# Substitutions in a minibinder against ribosomal protein bS18

The starting design is a 90-residue helical minibinder that makes no steady contact with its target, the bacterial small ribosomal subunit protein bS18. All structures and binding effects here are model predictions, and experiments might show otherwise.

Target: MARDNGNKDRDGKRPNGGRNRKMKRKICSFCMEKSESIDYKDINKLRKYVTERGKILPRRISGNCAKHQRELTIAIKRARNIALLPFTTE

Starting design: DDEILDMVDDLARDILLEADEISPELERYINRLYELEDKLMDEDYDDDDVYAEMISGLSSLRNYIRRKGMKNLFPFLRRIDAVIARIRAQ

Predicted complex (target, then binder):
């Protein structure tokens, strides 16, 4: 309880950790949506997680949790295999 | 260090994209690497301990790929070793 001291981190009810390190935590959008799965046919949503060169954004940038980053990668892989999304231009 | 996290994230993504079949075992190796990334951002964990676990996880993934004869993933064996070397060099 405490007392406290309403310090700057008071509303830091964000998932702990990470403190003031360089890495900024973002909230996983898929967790917030509470969706059952990531639809590989929802191209407009998938495009939000790839660069203009077609590379999948790293977790540091996307903010996705481990589970959803893996599912997103697999969804993008499927979309590429059926030509709904381009492969990288590298 | 952001470089190591980027290297691990890129490695996990690229392995998932190149694998012919994503077995439950492969998913567990990838998920462990992601979980260790999260621990590095969490102040409750000693970074040195987490890096040691990361080397172990990377080594186990390397051995799994080789043992299963996943030839399309053999180019990643060198990338895994490079990440391990980078961790040890810090």
């Amino acid at each position: 309880m405490a007392r406290d001291n309403g310090n700057k981190d008071r509303d830091g009810k964000r998932p702990n950790g990470g403190r003031n390190r360089k890495m900024k935590r973002k909230i996983c959008s898929f967790c917030m949506e509470k969706s059952e799965s990531i639809d590989y046919k929802d191209i407009n949503k998938l495009r939000k997680y790839v660069t203009e060169r077609g590379k999948i954004l790293p977790r540091r940038i996307s903010g996705n949790c481990a589970k959803h980053q893996r599912e997103l990668t697999i969804a993008i892989k499927r979309a590429r295999n059926i030509a709904l999304l381009p492969f990288t231009t590298e | 260090d952001d470089e190591i996290l980027d290297m691990v994230d890129d490695l996990a993504r690229d392995i998932l994209l190149e694998a012919d079949e994503i077995s439950p075992e492969l998913e567990r190796y990838i998920n462990r690497l992601y979980e260790l990334e999260d621990k590095l951002m969490d102040e409750d964990y000693d970074d040195d301990d987490v890096y040691a676990e990361m080397i172990s996880g990377l080594s186990s993934l390397r051995n799994y790929i080789r043992r299963k004869g996943m030839k399309n993933l053999f180019p990643f064996l060198r990338r895994i070793d490079a990440v391990i070397a980078r961790i040890r060099a810090q």

Each design is built on, and compared with, the current lead, the best design so far.

## L17M and D42N

L17M in helix 1, with D42N in a loop, is predicted to impair binding. Neither original residue holds the target steadily, and the variant has no reliable placement, so contacts offer no explanation.

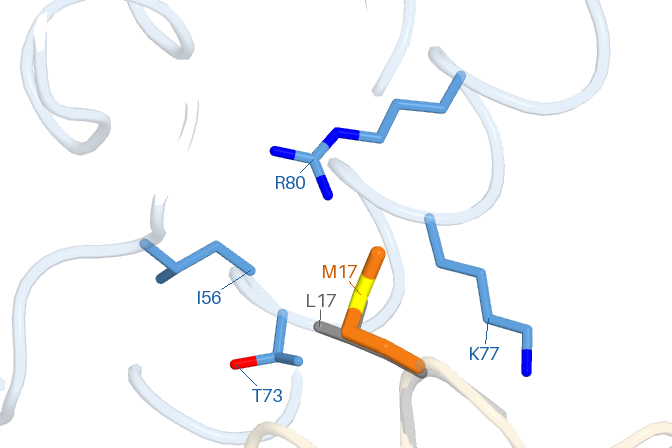
L17M near target I56, T73, K77 and R80, with the old side chain gray, the new one orange and target residues blue. The close-ups each come from a single predicted structure, whose polar contacts are dashed; the discussion ignores those that don't recur across predictions.

## N31H and L40D

With N31H and L40D in helix 2, the model finds binding less likely. No dependable complex forms. A charge replacing leucine might disturb the binder's core, but neither substitution is tested alone.

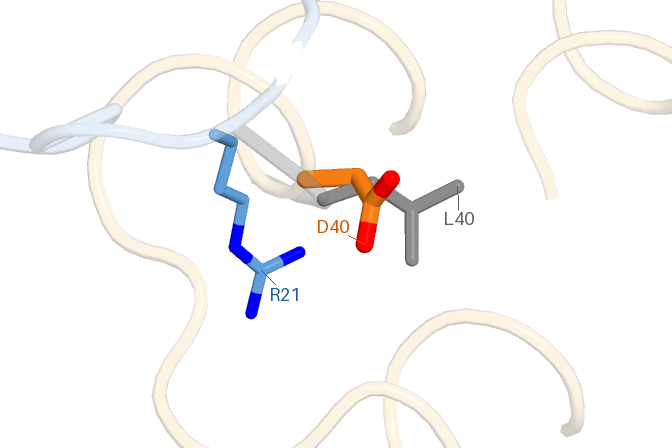
L40D near target R21, overlaid on the earlier pose.

## D6K

D6K in helix 1 is predicted to impair binding. D6 has no steady partner, and the lysine variant finds no clear position. Reversing a negative charge may suit this lysine- and arginine-rich target poorly.

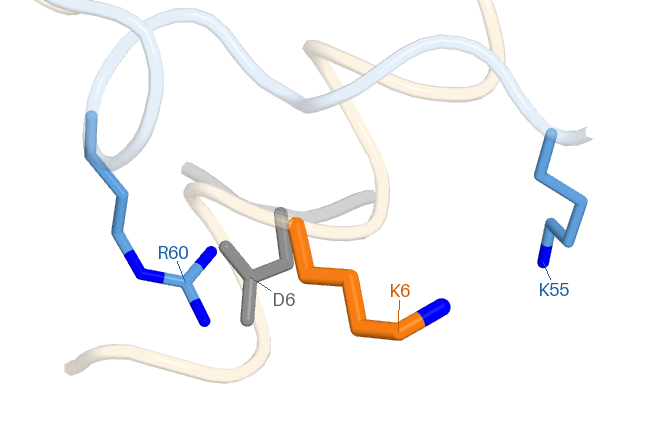
D6K with target K55 and R60.

## R13L and D47N

R13L in helix 1 and D47N in helix 3 leave predicted binding about the same. Both positions gain contacts as the binder shifts: L13 lies against target I56 and T73, and N47 hydrogen-bonds to target K22. Binder D10 also forms a salt bridge with target K55. These contacts bring no net gain, and the starting design remains the current lead.

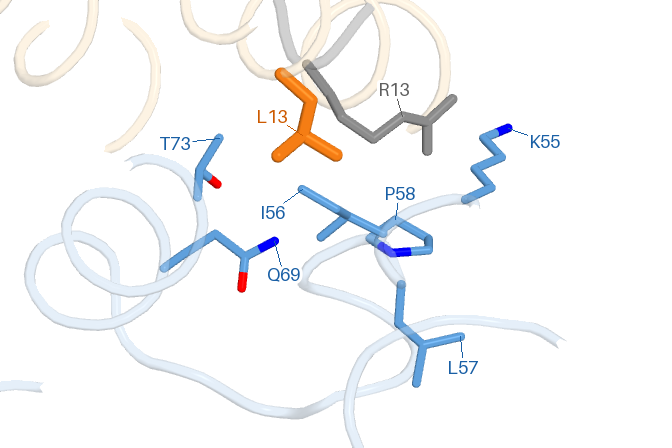
R13L with target K55, I56, L57, P58, Q69 and T73.

## D6R

D6R makes binding less likely, by the model. Like lysine, arginine leaves the placement uncertain, consistent with a positive charge being unwelcome here.

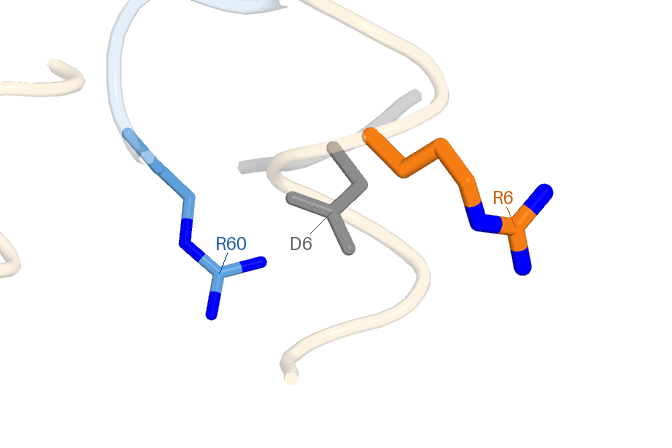
D6R with target R60.

## L16M and D47E

Pairing L16M in helix 1 with D47E is predicted to impair binding. Both substitutions are conservative, neither original residue has a steady partner, and no reliable complex emerges to explain the loss.

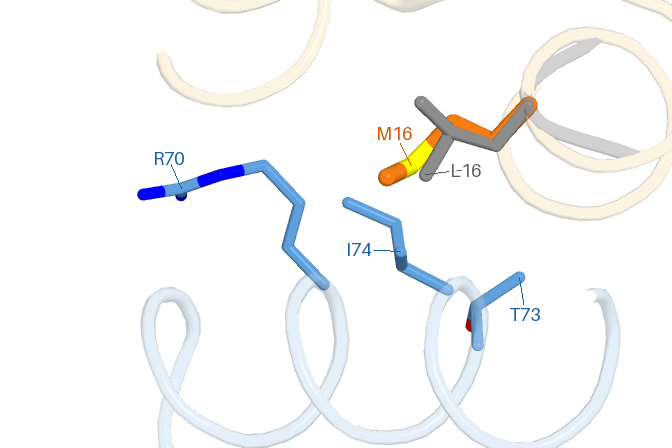
L16M near target R70, T73 and I74, overlaid on the earlier pose.

## D6N and E27L

The model rates D6N, combined with E27L in helix 2, as less likely to bind. The binder's position stays unresolved. Each substitution removes a negative charge, which may reduce attraction to the basic target.

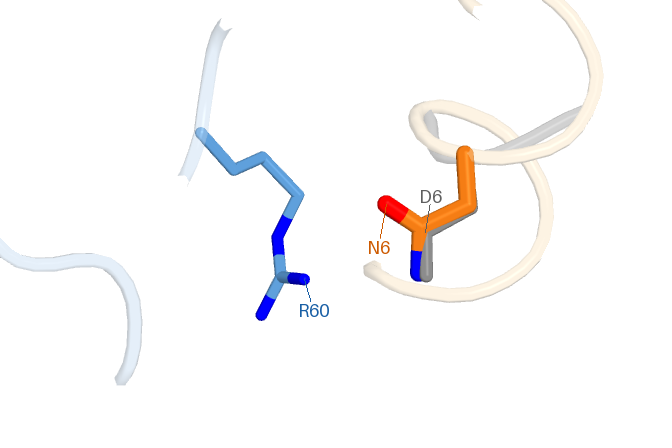
D6N near target R60, overlaid on the earlier pose.

## F76Y

F76Y in helix 4 is predicted to improve binding. Neither ring contacts the target steadily, yet the binder repositions: its E27 gains a salt bridge with target R70, and its Y34 settles against the same arginine. The added hydroxyl presumably acts indirectly, in a way the contacts do not reveal. This design becomes the current lead.

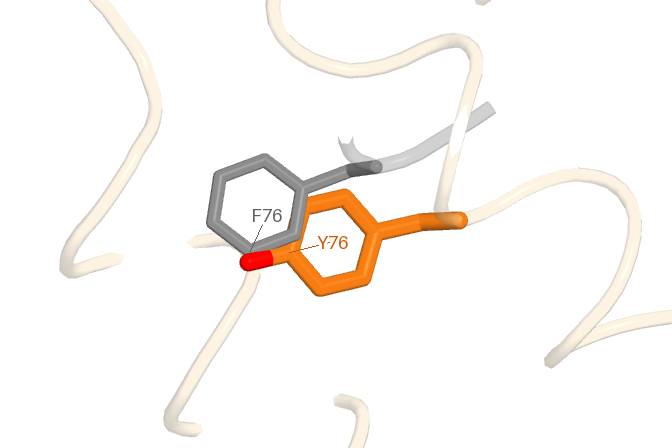
F76Y, with no target residue close enough to draw.

## D2Y

D2Y, at the start of helix 1, is predicted to impair binding sharply. D2 has no steady partner, yet the variant loses its defined placement. Lost negative charge or added bulk could be responsible.

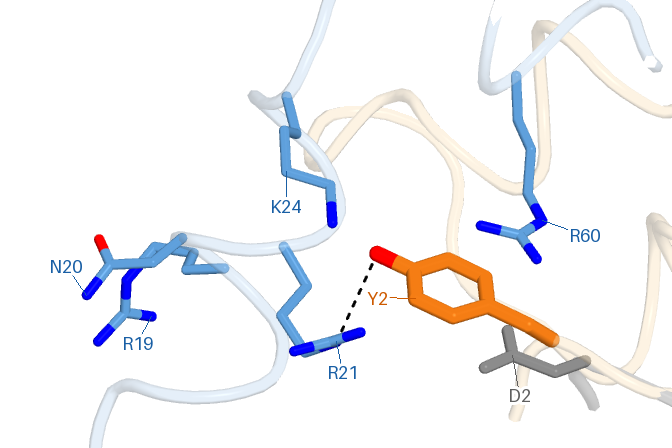
D2Y with target R19, N20, R21, K24 and R60.

## E27A and E43D

E27A with the loop substitution E43D is much less likely to bind, by the model. In the current lead, E27 lies along target R70 and pairs with its charge, while E43 only grazes target R14 and R21. Alanine cannot make that salt bridge, and the complex becomes uncertain.

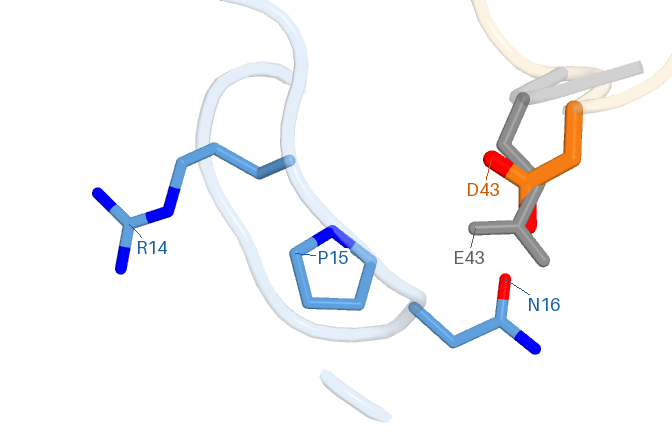
E43D near target R14, P15 and N16, overlaid on the earlier pose.

## D9V and D46Y

Predicted binding is greatly impaired by D9V in helix 1 with D46Y in a loop. D9 rests against target P58 and hydrogen-bonds to the backbone of target R59, whereas D46 has no steady partner. The variant has no reliable placement. Valine's inability to make that bond may matter, but so may the loss of either charge.

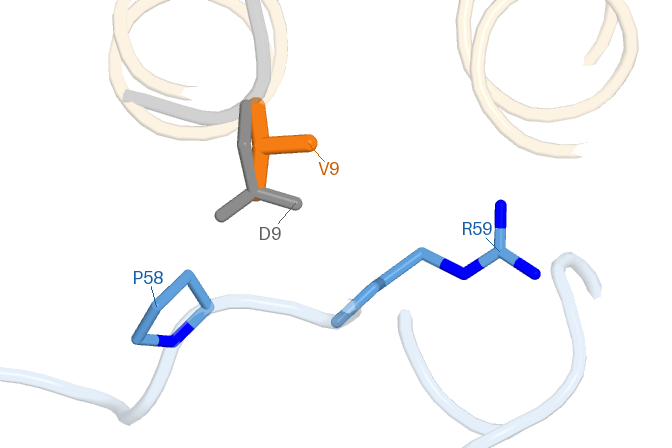
D9V near target P58 and R59, overlaid on the earlier pose.

## E27A

E27A alone is predicted to impair binding severely. The defined complex disappears without any change to E43, suggesting that the glutamate's contact and salt bridge with target R70 anchor helix 2.

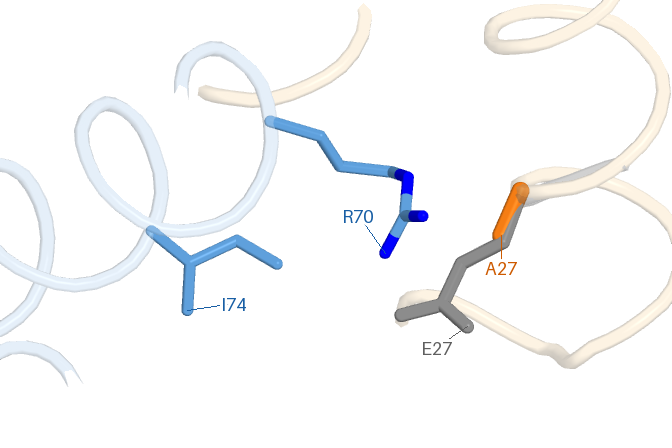
E27A near target R70 and I74, overlaid on the earlier pose.

## L16F and E37W

L16F, with E37W in helix 2, makes binding far less likely in the model. L16 normally nestles against target R70 and T73, its backbone hydrogen-bonding to target K77, and E37 forms a salt bridge with target R59. With the aromatic rings, no dependable complex remains. Crowding, lost charge or both may be the cause.

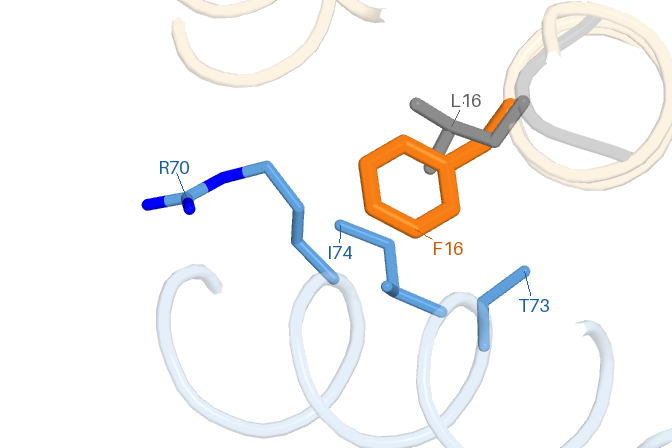
L16F near target R70, T73 and I74, overlaid on the earlier pose.

## D9N and R13T

Together, D9N and R13T are predicted to improve binding greatly. N9 gives up the aspartate's hydrogen bond to the backbone of target R59, but lies against both target P58 and R59. T13 keeps the arginine's contact with target I56 and adds target T73, while binder D2 comes against target R60.

A short, uncharged residue at 13 may fit this patch better. However, the earlier design with leucine there brought no gain, and neither substitution is isolated. Both are carried into the new lead.

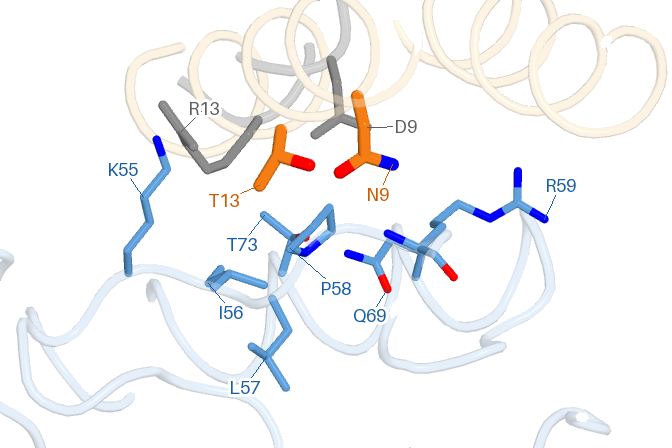
D9N and R13T with target K55, I56, L57, P58, R59, Q69 and T73.

## E27D and Q90F

E27D with Q90F at the C-terminus is less likely to bind, by the model. D27 retains the contact and salt bridge with target R70, and position 90 has no steady partner either way. The shorter acid may pair less comfortably, but the contacts do not explain the decline.

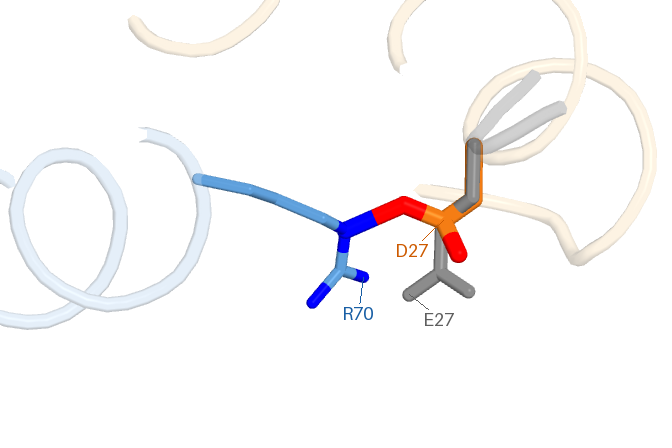
E27D with target R70.

## D6F

D6F is predicted to impair binding heavily. In the current lead, D6 forms a salt bridge with target R60. Phenylalanine instead leans on target P58 and R60, and binder N31 comes against target R70. These contacts apparently cannot replace the charge pair, in keeping with the poorer predictions for every design lacking this acid.

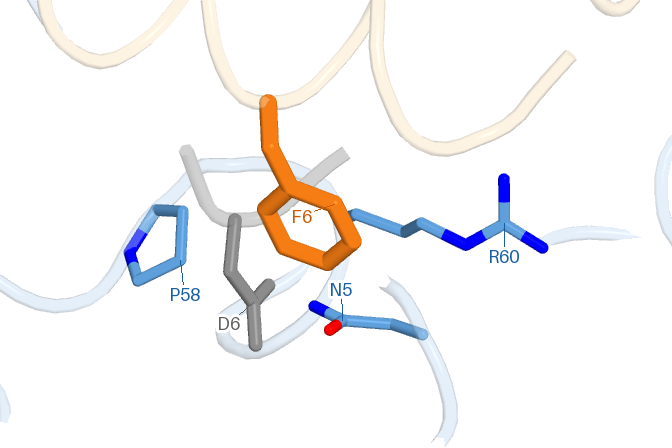
D6F with target N5, P58 and R60.

## E37Y

The model predicts that E37Y impairs binding. Tyrosine trades the salt bridge with target R59 for contact along that side chain and a hydrogen bond to the backbone of target R60. The binder shifts, its N31 meeting target R70 and its N9 leaving target R59. As the tryptophan variant also hinted, an acid seems preferable to a ring here.

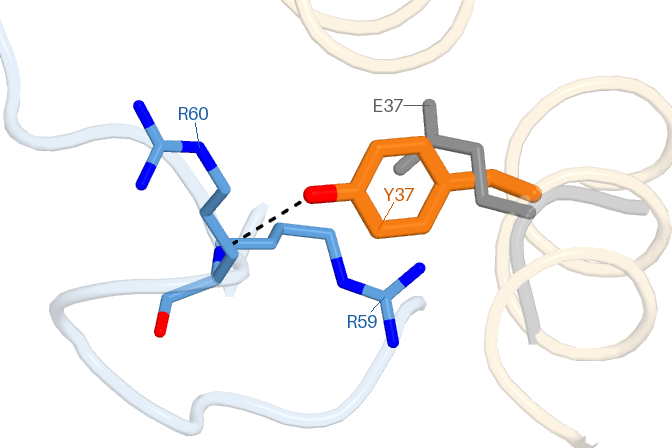
E37Y with target R59 and R60, the old binder overlaid on the new pose.

## N31K

N31K lowers the modelled likelihood of binding. Asparagine hydrogen-bonds to target R70, whereas lysine merely lies beside it, and the binder shifts. The lost bond and neighboring positive charges probably both count against it.

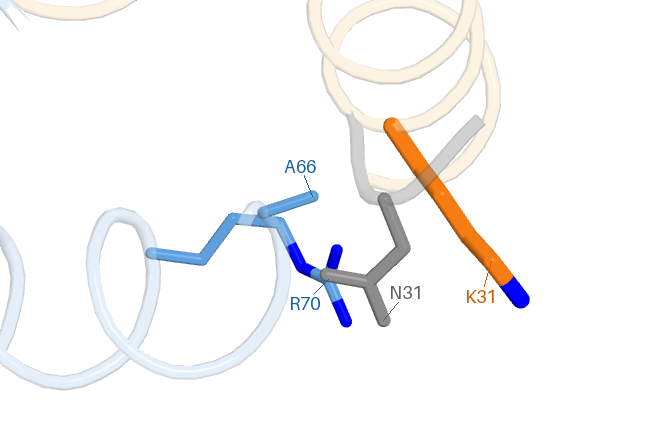
N31K with target A66 and R70.

## N31D

N31D is predicted to improve binding. Aspartate, similar in shape to asparagine, sits against target R70 and turns the hydrogen bond into a salt bridge. This apparently outweighs the lost contacts of binder D2 with target R60 and binder N9 with target R59. Given the lysine result, charge is the likely reason. The substitution is kept.

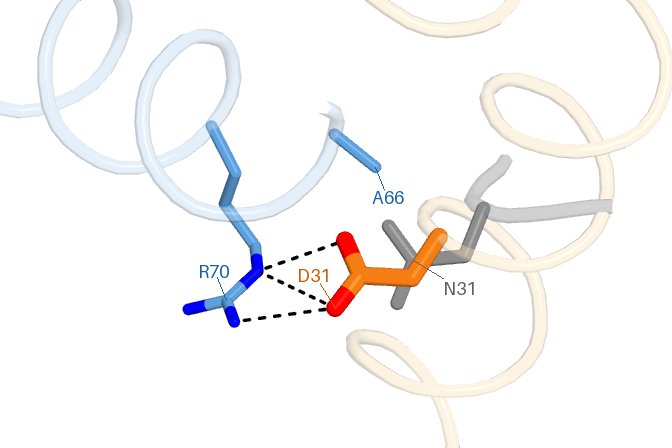
N31D with target A66 and R70.

## The final design and the target's preferences

The best design overall carries F76Y, D9N, R13T and N31D. By the model, it is far more likely to bind than the starting design, and its interface is confidently predicted.

Final sequence: DDEILDMVNDLATDILLEADEISPELERYIDRLYELEDKLMDEDYDDDDVYAEMISGLSSLRNYIRRKGMKNLFPYLRRIDAVIARIRAQ

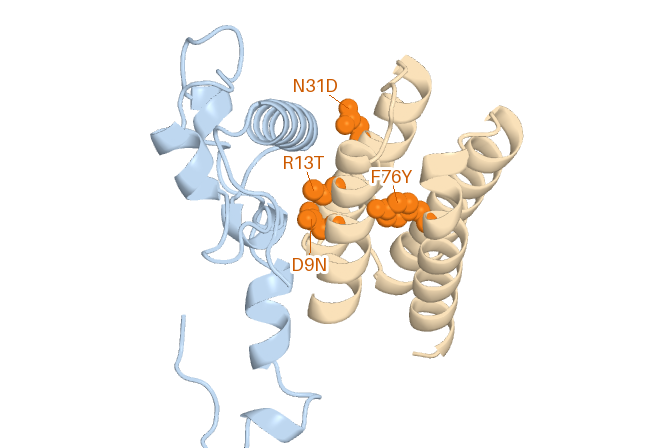
The final complex, with the target pale blue, the binder pale orange and side chains that differ from the start as orange spheres.

The predictions favor acids facing the target's arginines. Binder E27 and D31 pair with target R70, and binder D6 with target R60; single substitutions support all three. Further salt bridges join binder D10 to target K55, binder D38 to target R59, and binder D47 to target R21. Glutamate is also favored at binder position 37, although it makes no steady contact in the final complex.

Among these charges, the modelled interface uses compact polar residues and nonpolar contacts. Binder N9 and T13, favored as a pair, meet target P58 and I56. Binder L16, L17 and I22 cover the target helix from R70 to K77, and binder L5 and M41 lie against target R60. Binder Y34 spans target R59, A66, Q69 and R70. Away from the interface, tyrosine is favored at binder position 76.

The predictions argue against positive charge at binder positions 6 and 31, against removing the acid at 27, and against aromatic rings in place of the acids at 2, 6 and 37, even where a ring adds contacts.